Researcher: What surface does this minibinder cover?

Modeller: A patch of strands and loops on a SURF1-like protein from Chitinibacteraceae, with both hydrophobic and polar side chains. The structures and outcomes here are all computed predictions, plausible but unconfirmed by measurement.

Researcher: The target sequence is MGLLVLLTVCLGAWQAARALYKQSLADQYAERIAEPALLWGTGTQPPLYRRLQLVGQWLPQYTLYLDHRDFDGANGYEVITPFRLVDGSLVLVNRGWKMQAAHELPPTAAPMVEAMPWPRFFELAQTPPQGRVFQNITASRFADWSGLAQPQWFARQRSGGDSLILDATEPDFNPMRHVGYMLTWWGMSIAGIFLWRKFRQQQEQQLRQEARKHGA

The starting binder is GFKMDKNEIYLLLNKDGEAIAVVTEADKSGKRVKVSNSKKFNYGEEVRAEDYEIITAKEFLAR

Backbone model:
């Protein structure tokens, strides 16, 4: 009983910590998307989700496509174009989604972007690119394919990109699943303590009844 | 002293001619400027304008 109560308290505390962390990320995200764009021209990693006005030049000749990307029930490509910042470093920019048969316009103006974590993915084996078409991309895969330096960070376009559907996906910072698990674990702890006290009360009643039989 | 045109983007160059930051604003005298984040500077850090070359992004990209 004591070990189970201890374990469920600890699991509840862990879920509480996860909920607080998720809430902190949600608050930071809300703050960052509400702030004016920063001018950004270097390879230094910006705060994630911060809005940035990039300074530099597009390298449209190194555009690549991420295959098997769904939007609104259709399968298509995410269009990735590197942007050379004024310090010579590179950033990969997700310019948005298109149907495979559609043609994108060349990028023209330096974009307003949102700094993003690199995409996560699972692969059993790396599929080689077919020309400019990749299944998944990393900084090192881009560098190997293009012959350019590794991109310093990743971004998604938030303005411009006239011919493409911008990625509006919101990060999952919802803490409520963790709050639910916390309540479940701590509910089990409380139930365990209550059952322990009930067993003690039953044992005391039995001892009192036996004492009355012999003390009479 | 340095005078910033609101319609232009300015770059901070080191002695080697490399762009190391973007100029975000200048003080009234033009002696100090605030810069974007880089390896050397935090965003909004002030530096002395005389210690660096400051040119427009247009001029830099045309070189």
């Amino acid at each position: 009983m004591g070990l189970l109560v201890l374990l469920t308290v600890c699991l509840g505390a862990w879920q509480a910590a996860r909920a607080l962390y998720k809430q902190s990320l949600a608050d930071q995200y809300a703050e960052r998307i509400a702030e004016p764009a920063l001018l950004w021209g270097t390879g230094t990693q910006p705060p994630l989700y911060r809005r940035l006005q990039l300074v530099g030049q597009w390298l449209p000749q190194y555009t690549l496509y991420l295959d098997h990307r769904d939007f609104d029930g259709a399968n298509g490509y995410e269009v990735i174009t590197p942007f050379r910042l004024v310090d010579g470093s590179l950033v990969l920019v997700n310019r948005g989604w298109k149907m495979q048969a559609a043609h994108e316009l060349p990028p023209t103006a330096a974009p307003m972007v949102e700094a993003m974590p690199w995409p996560r993915f699972f692969e059993l084996a790396q599929t080689p690119p077919q020309g400019r078409v990749f299944q998944n991309i990393t900084a090192s895969r881009f560098a190997d394919w293009s012959g350019l330096a590794q991109p310093q960070w990743f971004a998604r376009q938030r303005s411009g990109g006239d011919s493409l559907i911008l990625d509006a996906t919101e990060p999952d910072f919802n803490p409520m699943r963790h709050v639910g698990y916390m309540l479940t674990w701590w509910g089990m702890s409380i139930a365990g303590i209550f059952l322990w006290r009930k067993f003690r009360q039953q044992q005391e009643q039995q001892l009192r009844q036996e004492a009355r039989k012999h003390g009479a | 002293g340095f005078k910033m045109d609101k319609n232009e983007i300015y770059l901070l160059l080191n002695k080697d001619g490399e762009a190391i930051a973007v100029v975000t604003e200048a003080d009234k005298s033009g002696k100090r400027v605030k810069v974007s984040n880089s390896k050397k500077f935090n965003y909004g850090e002030e530096v002395r304008a005389e210690d660096y070359e400051i040119i427009t992004a247009k001029e830099f990209l045309a070189r």

How does I9F+L11Y fare?

Modeller: Binder I9, in a loop, touches target V55, and binder L11, on the first strand, touches target V86. The variant ranks far worse than the start, which remains the running best. It has no reliable placement on the target. Two aromatic rings may crowd the interface, but their effects can't be separated.

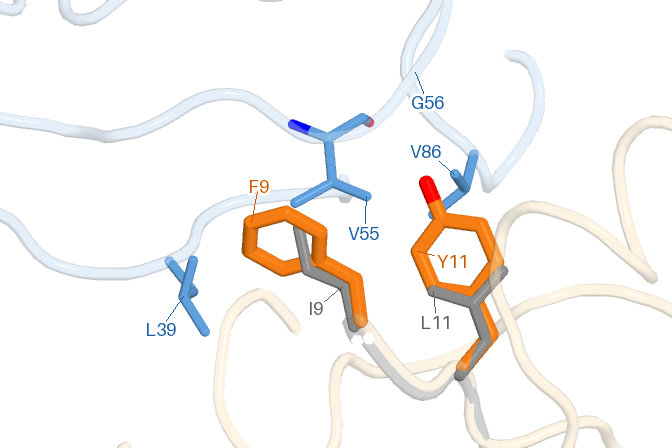
I9F+L11Y is laid onto the earlier pose, with old side chains gray, new ones orange, and target L39, V55, G56 and V86 blue. The close-ups each come from a single predicted structure, whose polar contacts are dashed; the discussion ignores those that don't recur across predictions.

Researcher: What about L11V+Y43L?

Modeller: Binder L11 meets target V86, while the binder's loop residue Y43 lies against target L38 and W40 and hydrogen-bonds to the target's L39 backbone. The pair comes out ahead in the prediction and becomes the running best. V11 still reaches V86, L43 keeps only L38, and binder I9 gains target L39. Since position 43 loses contacts, the shorter, strand-friendly valine is the likelier source of the gain.

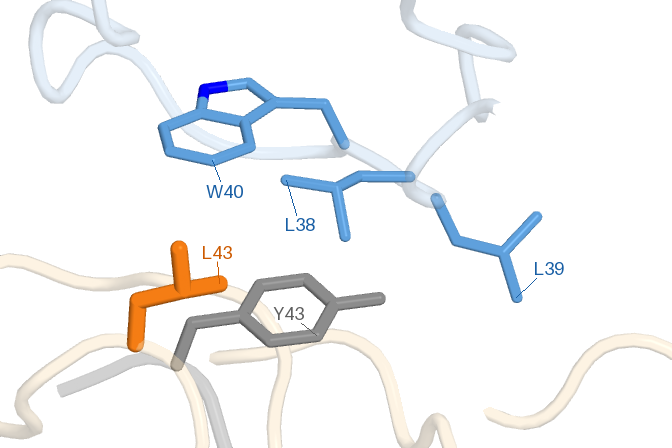
Y43L is shown beside target L38, L39 and W40.

Researcher: And A19H+V23M on top of that?

Modeller: Both are binder loop positions: A19 touches target V86, and V23 only grazes target L39. Predicted binding is reduced. H19 reaches target V86 and D87, and M23 stays marginal, but binder V11 loses V86 and binder K39 loses its backbone hydrogen bond to target T44. Histidine may nudge the binder out of position, though methionine could contribute.

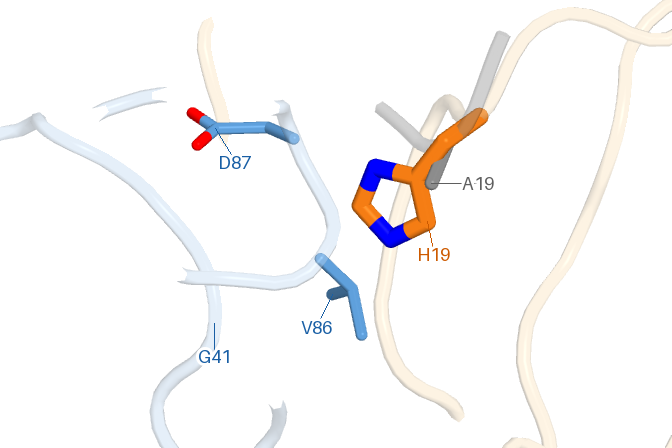
A19H appears with target G41, V86 and D87.

Researcher: What happens with A19H+V22I?

Modeller: Binder A19 again starts against target V86, and V22, on the binder's second strand, rests on target L39 and V55. This comes out far behind in the prediction, with no dependable bound arrangement. The drop exceeds that of the previous histidine variant, hinting that position 22 has little room for an extra carbon.

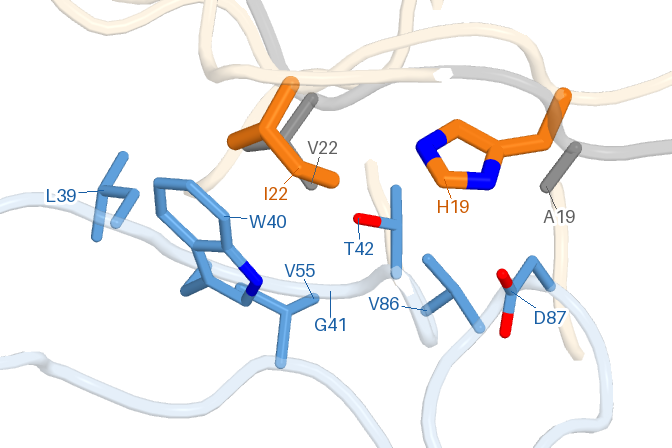
A19H+V22I is shown among target L39, W40, G41, T42, V55, V86 and D87.

Researcher: How about E18K+L43Y?

Modeller: In the binder's loops, E18 has no lasting contact with the target, and L43 touches target L38. The pair is predicted to boost binding, and both edits carry forward. K18 remains off the interface, while Y43 recovers target W40 and the hydrogen bond to the target's L39 backbone. Binder T24 gains L39 as binder I9 loses it, and binder L61 loses target Q57. Tyrosine plausibly drives the gain, offering a broad ring and a hydroxyl that leucine lacks.

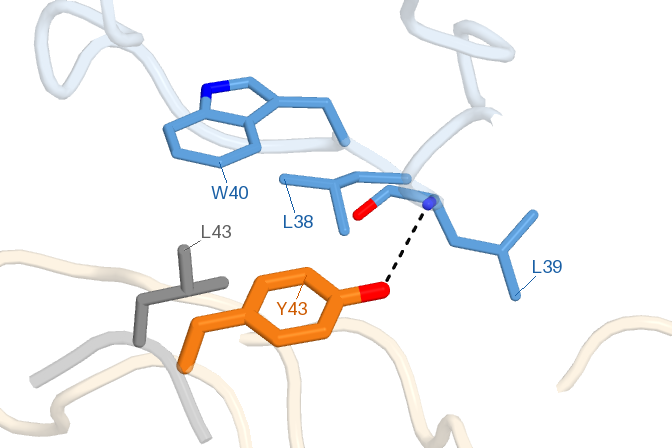
L43Y is drawn with target L38, L39 and W40.

Researcher: What does T24L+A49V do?

Modeller: T24, on the binder's third strand, touches target L39; the binder's loop residue A49 has no regular partner on the target. Predicted binding is essentially unchanged, so the running best stays. L24 keeps the same contact and V49 gains none, suggesting that extra hydrophobic bulk adds little here.

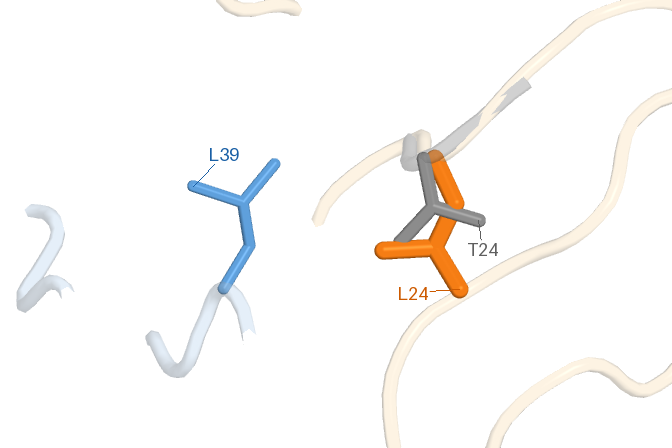
T24L is shown next to target L39.

Researcher: And I20N+S38T?

Modeller: Binder I20, on the second strand, only brushes target T42, while binder S38 sits against it from a loop. The variant ranks far worse. N20 and T38 keep much the same contacts, so the interface doesn't explain it. Perhaps the binder's own fold needs isoleucine, since asparagine is polar and less suited to a strand.

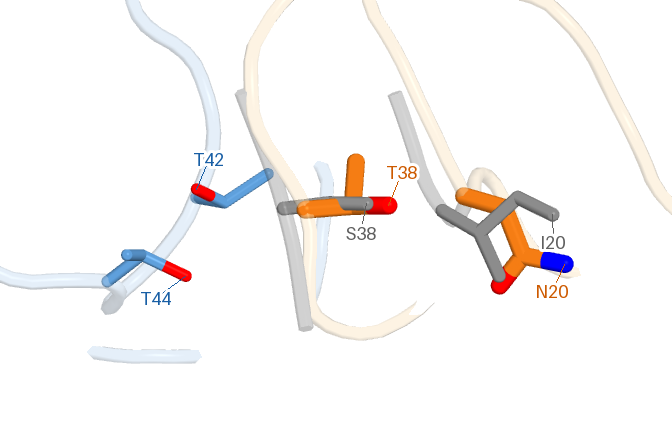
I20N+S38T appears with target T42 and T44.

Researcher: What of T24I+N42E?

Modeller: Binder T24 contacts target L39, and binder N42, in a loop, makes no consistent contact. The pair is predicted to be harmless but no real help, and isn't kept. I24 only skims L39, and E42 finds no partner. Position 24 again looks tolerant.

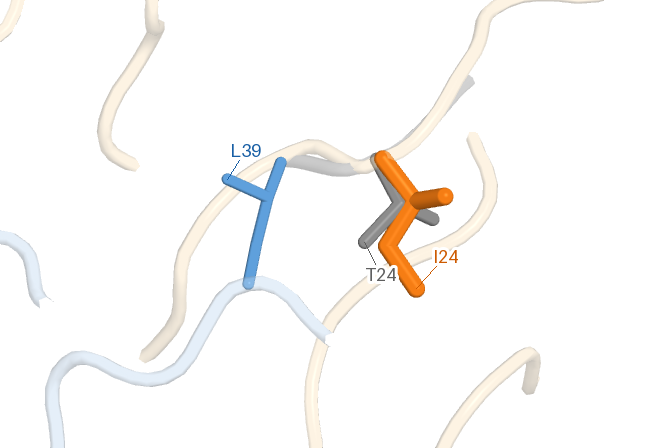
T24I is drawn beside target L39.

Researcher: How does A21H+L61Y compare?

Modeller: A21, on the binder's second strand, lightly touches target T42, and L61, in the binder's helix, lies against target G56. The edits are predicted to diminish binding. Y61 spreads across target G56, Q57 and V86, but H21 holds no stable contact, binder T24 loses target L39, and binder S38 loses T42. One or both larger residues may tilt the binder, trading contacts in one place for those in another.

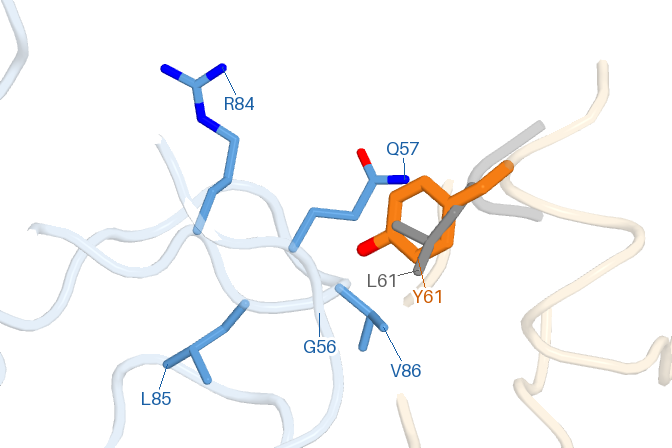
L61Y is shown with target G56, Q57, R84, L85 and V86.

Researcher: And I9Y+N37Q?

Modeller: Binder I9 touches target V55. Binder N37, also in a loop, leans on target W40 and makes a backbone hydrogen bond to target T42. Predicted binding is improved, making this the running best. Y9 spans target L39, Q53 and V55; Q37 keeps the old contacts and adds target T44; and binder L61 regains target Q57. Longer reach probably helps, though neither edit can be credited alone. A ring evidently can fit at position 9, which casts suspicion on L11Y in the earlier I9F+L11Y.

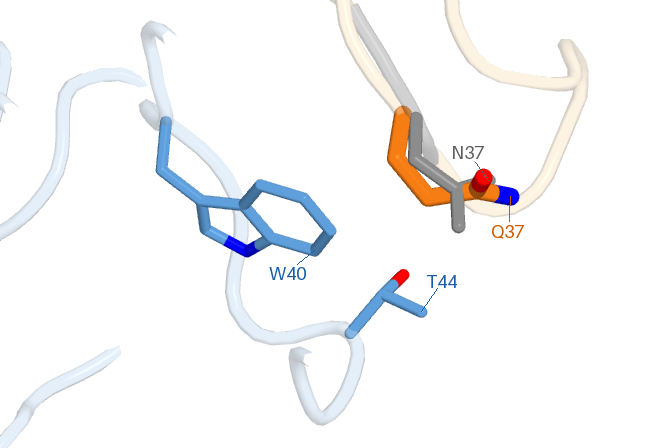
N37Q appears beside target W40 and T44.

Researcher: What about S38L+F60Q?

Modeller: Binder S38 meets target T42, and F60, in the binder's helix, rests on target V86. Predicted binding is sharply reduced. L38 keeps T42, Q60 touches V86 and hydrogen-bonds to its backbone, and binder L61 reaches V86 too. However, binder Y9, A19 and Q37 lose target Q53, V86 and W40, respectively. A hydrogen bond may be poor compensation for a ring covering valine, or leucine may displace its loop.

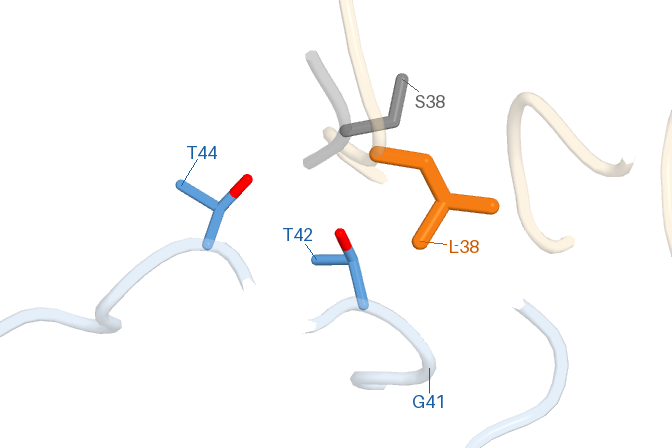
S38L is drawn with target G41, T42 and T44.

Researcher: How does F60V+L61V do?

Modeller: These neighbours in the binder's helix cover target V86 through F60, and target G56 and Q57 through L61. The variant comes out far behind in the prediction and has no convincing docked position. Valine is shorter and less favorable in helices, so both reach and helix stability may suffer.

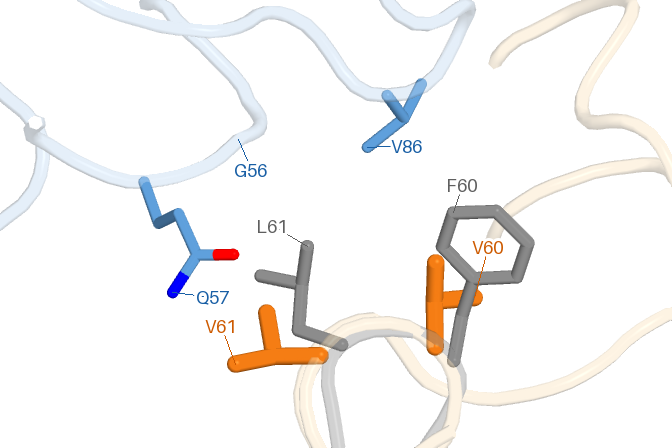
F60V+L61V is laid onto the earlier pose beside target G56, Q57 and V86.

Researcher: And V11Q+A19F?

Modeller: Binder V11 and A19 both touch target V86. The pair is predicted to be very harmful. The binder sits differently, with its Q11 hydrogen-bonded to the target's L48 backbone and its F19 against target P46 and P47. Polar glutamine may be a poor partner for V86, destabilizing the original arrangement.

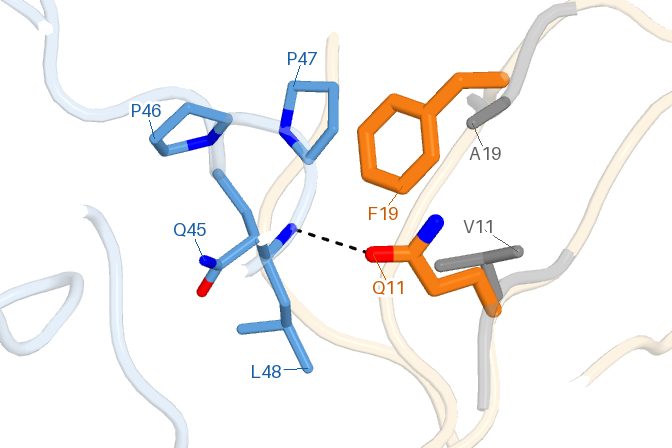
V11Q+A19F is shown with target Q45, P46, P47 and L48, with the old binder laid onto the new pose.

Researcher: What happens with A19F+S38T?

Modeller: Binder A19 starts against target V86, and binder S38 against target T42. This ranks about level with the running best, which stays. F19 touches target T42, V86 and D87, and T38 keeps T42. Binder S36 gains a hydrogen bond to the target's L39 backbone, and binder L61 reaches V86, yet the added contacts bring no clear gain. Both edits seem tolerable, pointing to V11Q and I20N as the likelier causes of their earlier pairs' drops. Size alone also seems unable to explain the A19H results.

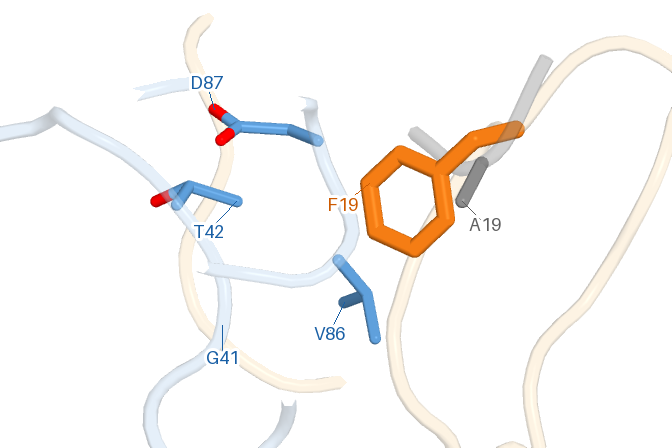
A19F appears among target G41, T42, V86 and D87.

Researcher: What about V23W+Y43W?

Modeller: Binder V23 scarcely reaches target L39, whereas binder Y43 hydrogen-bonds to that residue's backbone and covers target L38 and W40. The variant ranks far worse, and its placement is uncertain. Tryptophan lacks tyrosine's hydroxyl, and its bulk could be awkward at either position.

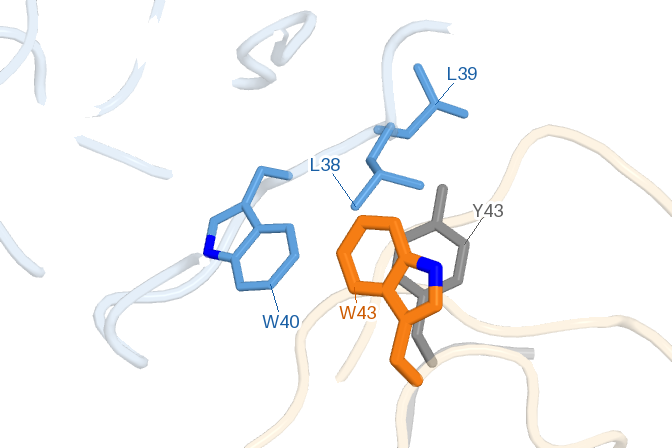
Y43W is laid onto the earlier pose with target L38, L39 and W40.

Researcher: And Y43L+A62E?

Modeller: Binder Y43 starts with those same contacts, and A62, in the binder's helix, has no persistent ones. Predicted binding is greatly reduced, with no trustworthy pose. Losing the ring and hydroxyl is a plausible cause, but leucine was tolerated alongside L11V. Glutamate, or the edits adopted since, may therefore contribute to the size of the drop.

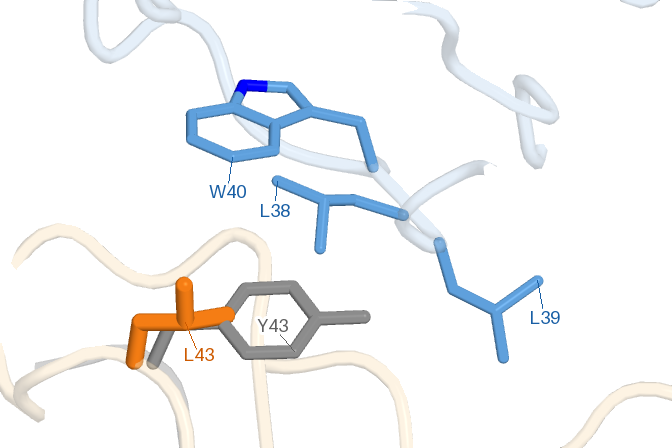
Y43L is overlaid on the earlier pose near target L38, L39 and W40.

Researcher: How does V22F+L61F fare?

Modeller: Binder V22 rests on target L39 and V55, and binder L61 on target G56 and Q57. The pair is predicted to diminish binding substantially. Both rings keep those contacts and reach target V86, and F22 adds target W40 and G41. Meanwhile binder V11 loses V86 and binder S38 loses target T42. The rings may wedge the surfaces apart, consistent with the earlier variants enlarging either position.

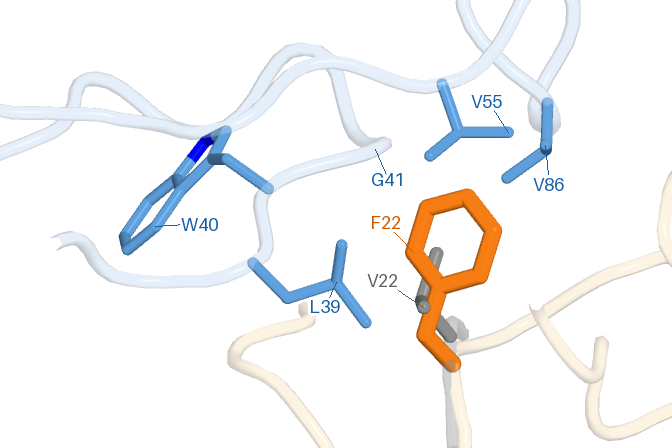
V22F is shown among target L39, W40, G41, V55 and V86.

Researcher: Which design is best overall?

Modeller: The one carrying I9Y+L11V+E18K+N37Q, with binder Y43 restored. It ranks far better than the start, and its interface is predicted with confidence.

Its sequence is GFKMDKNEYYVLLNKDGKAIAVVTEADKSGKRVKVSQSKKFNYGEEVRAEDYEIITAKEFLAR

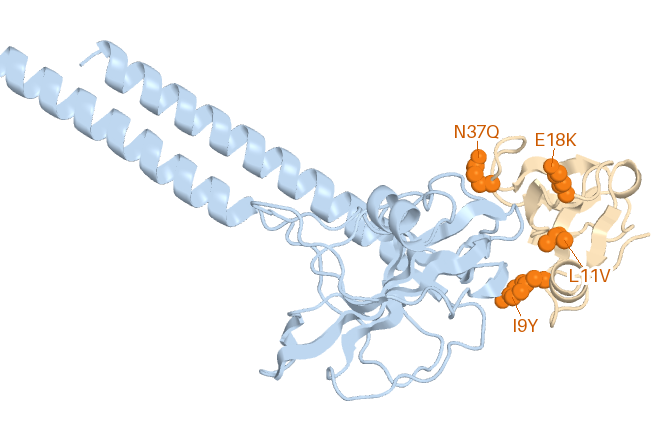
The whole final complex has the target in pale blue and the binder in pale orange, with side chains that differ from the start as orange spheres.

Researcher: So what does this target want from a binder?

Modeller: The predictions favor closely fitted hydrophobic cover, though paired edits leave individual preferences as inferences. Around target V86, they favor a compact valine at binder position 11, alanine at 19 and phenylalanine at 60, with binder L61 alongside on target G56 and Q57. Target L39 and V55 suit a small valine at binder position 22 and a longer tyrosine at 9. Near target W40, they favor residues that combine packing with hydrogen bonding: binder Y43, bonded to the target's L39 backbone, and binder Q37, with its backbone bond to target T42. A small polar residue suits binder position 38, while 24 is permissive.

They disfavor variants with extra bulk at binder positions 22 and 61, large or polar residues at 11, histidine at 19, asparagine at 20, tryptophan at 43, or no ring at 60. Added contacts are no assurance of better predicted binding, especially when they displace existing ones.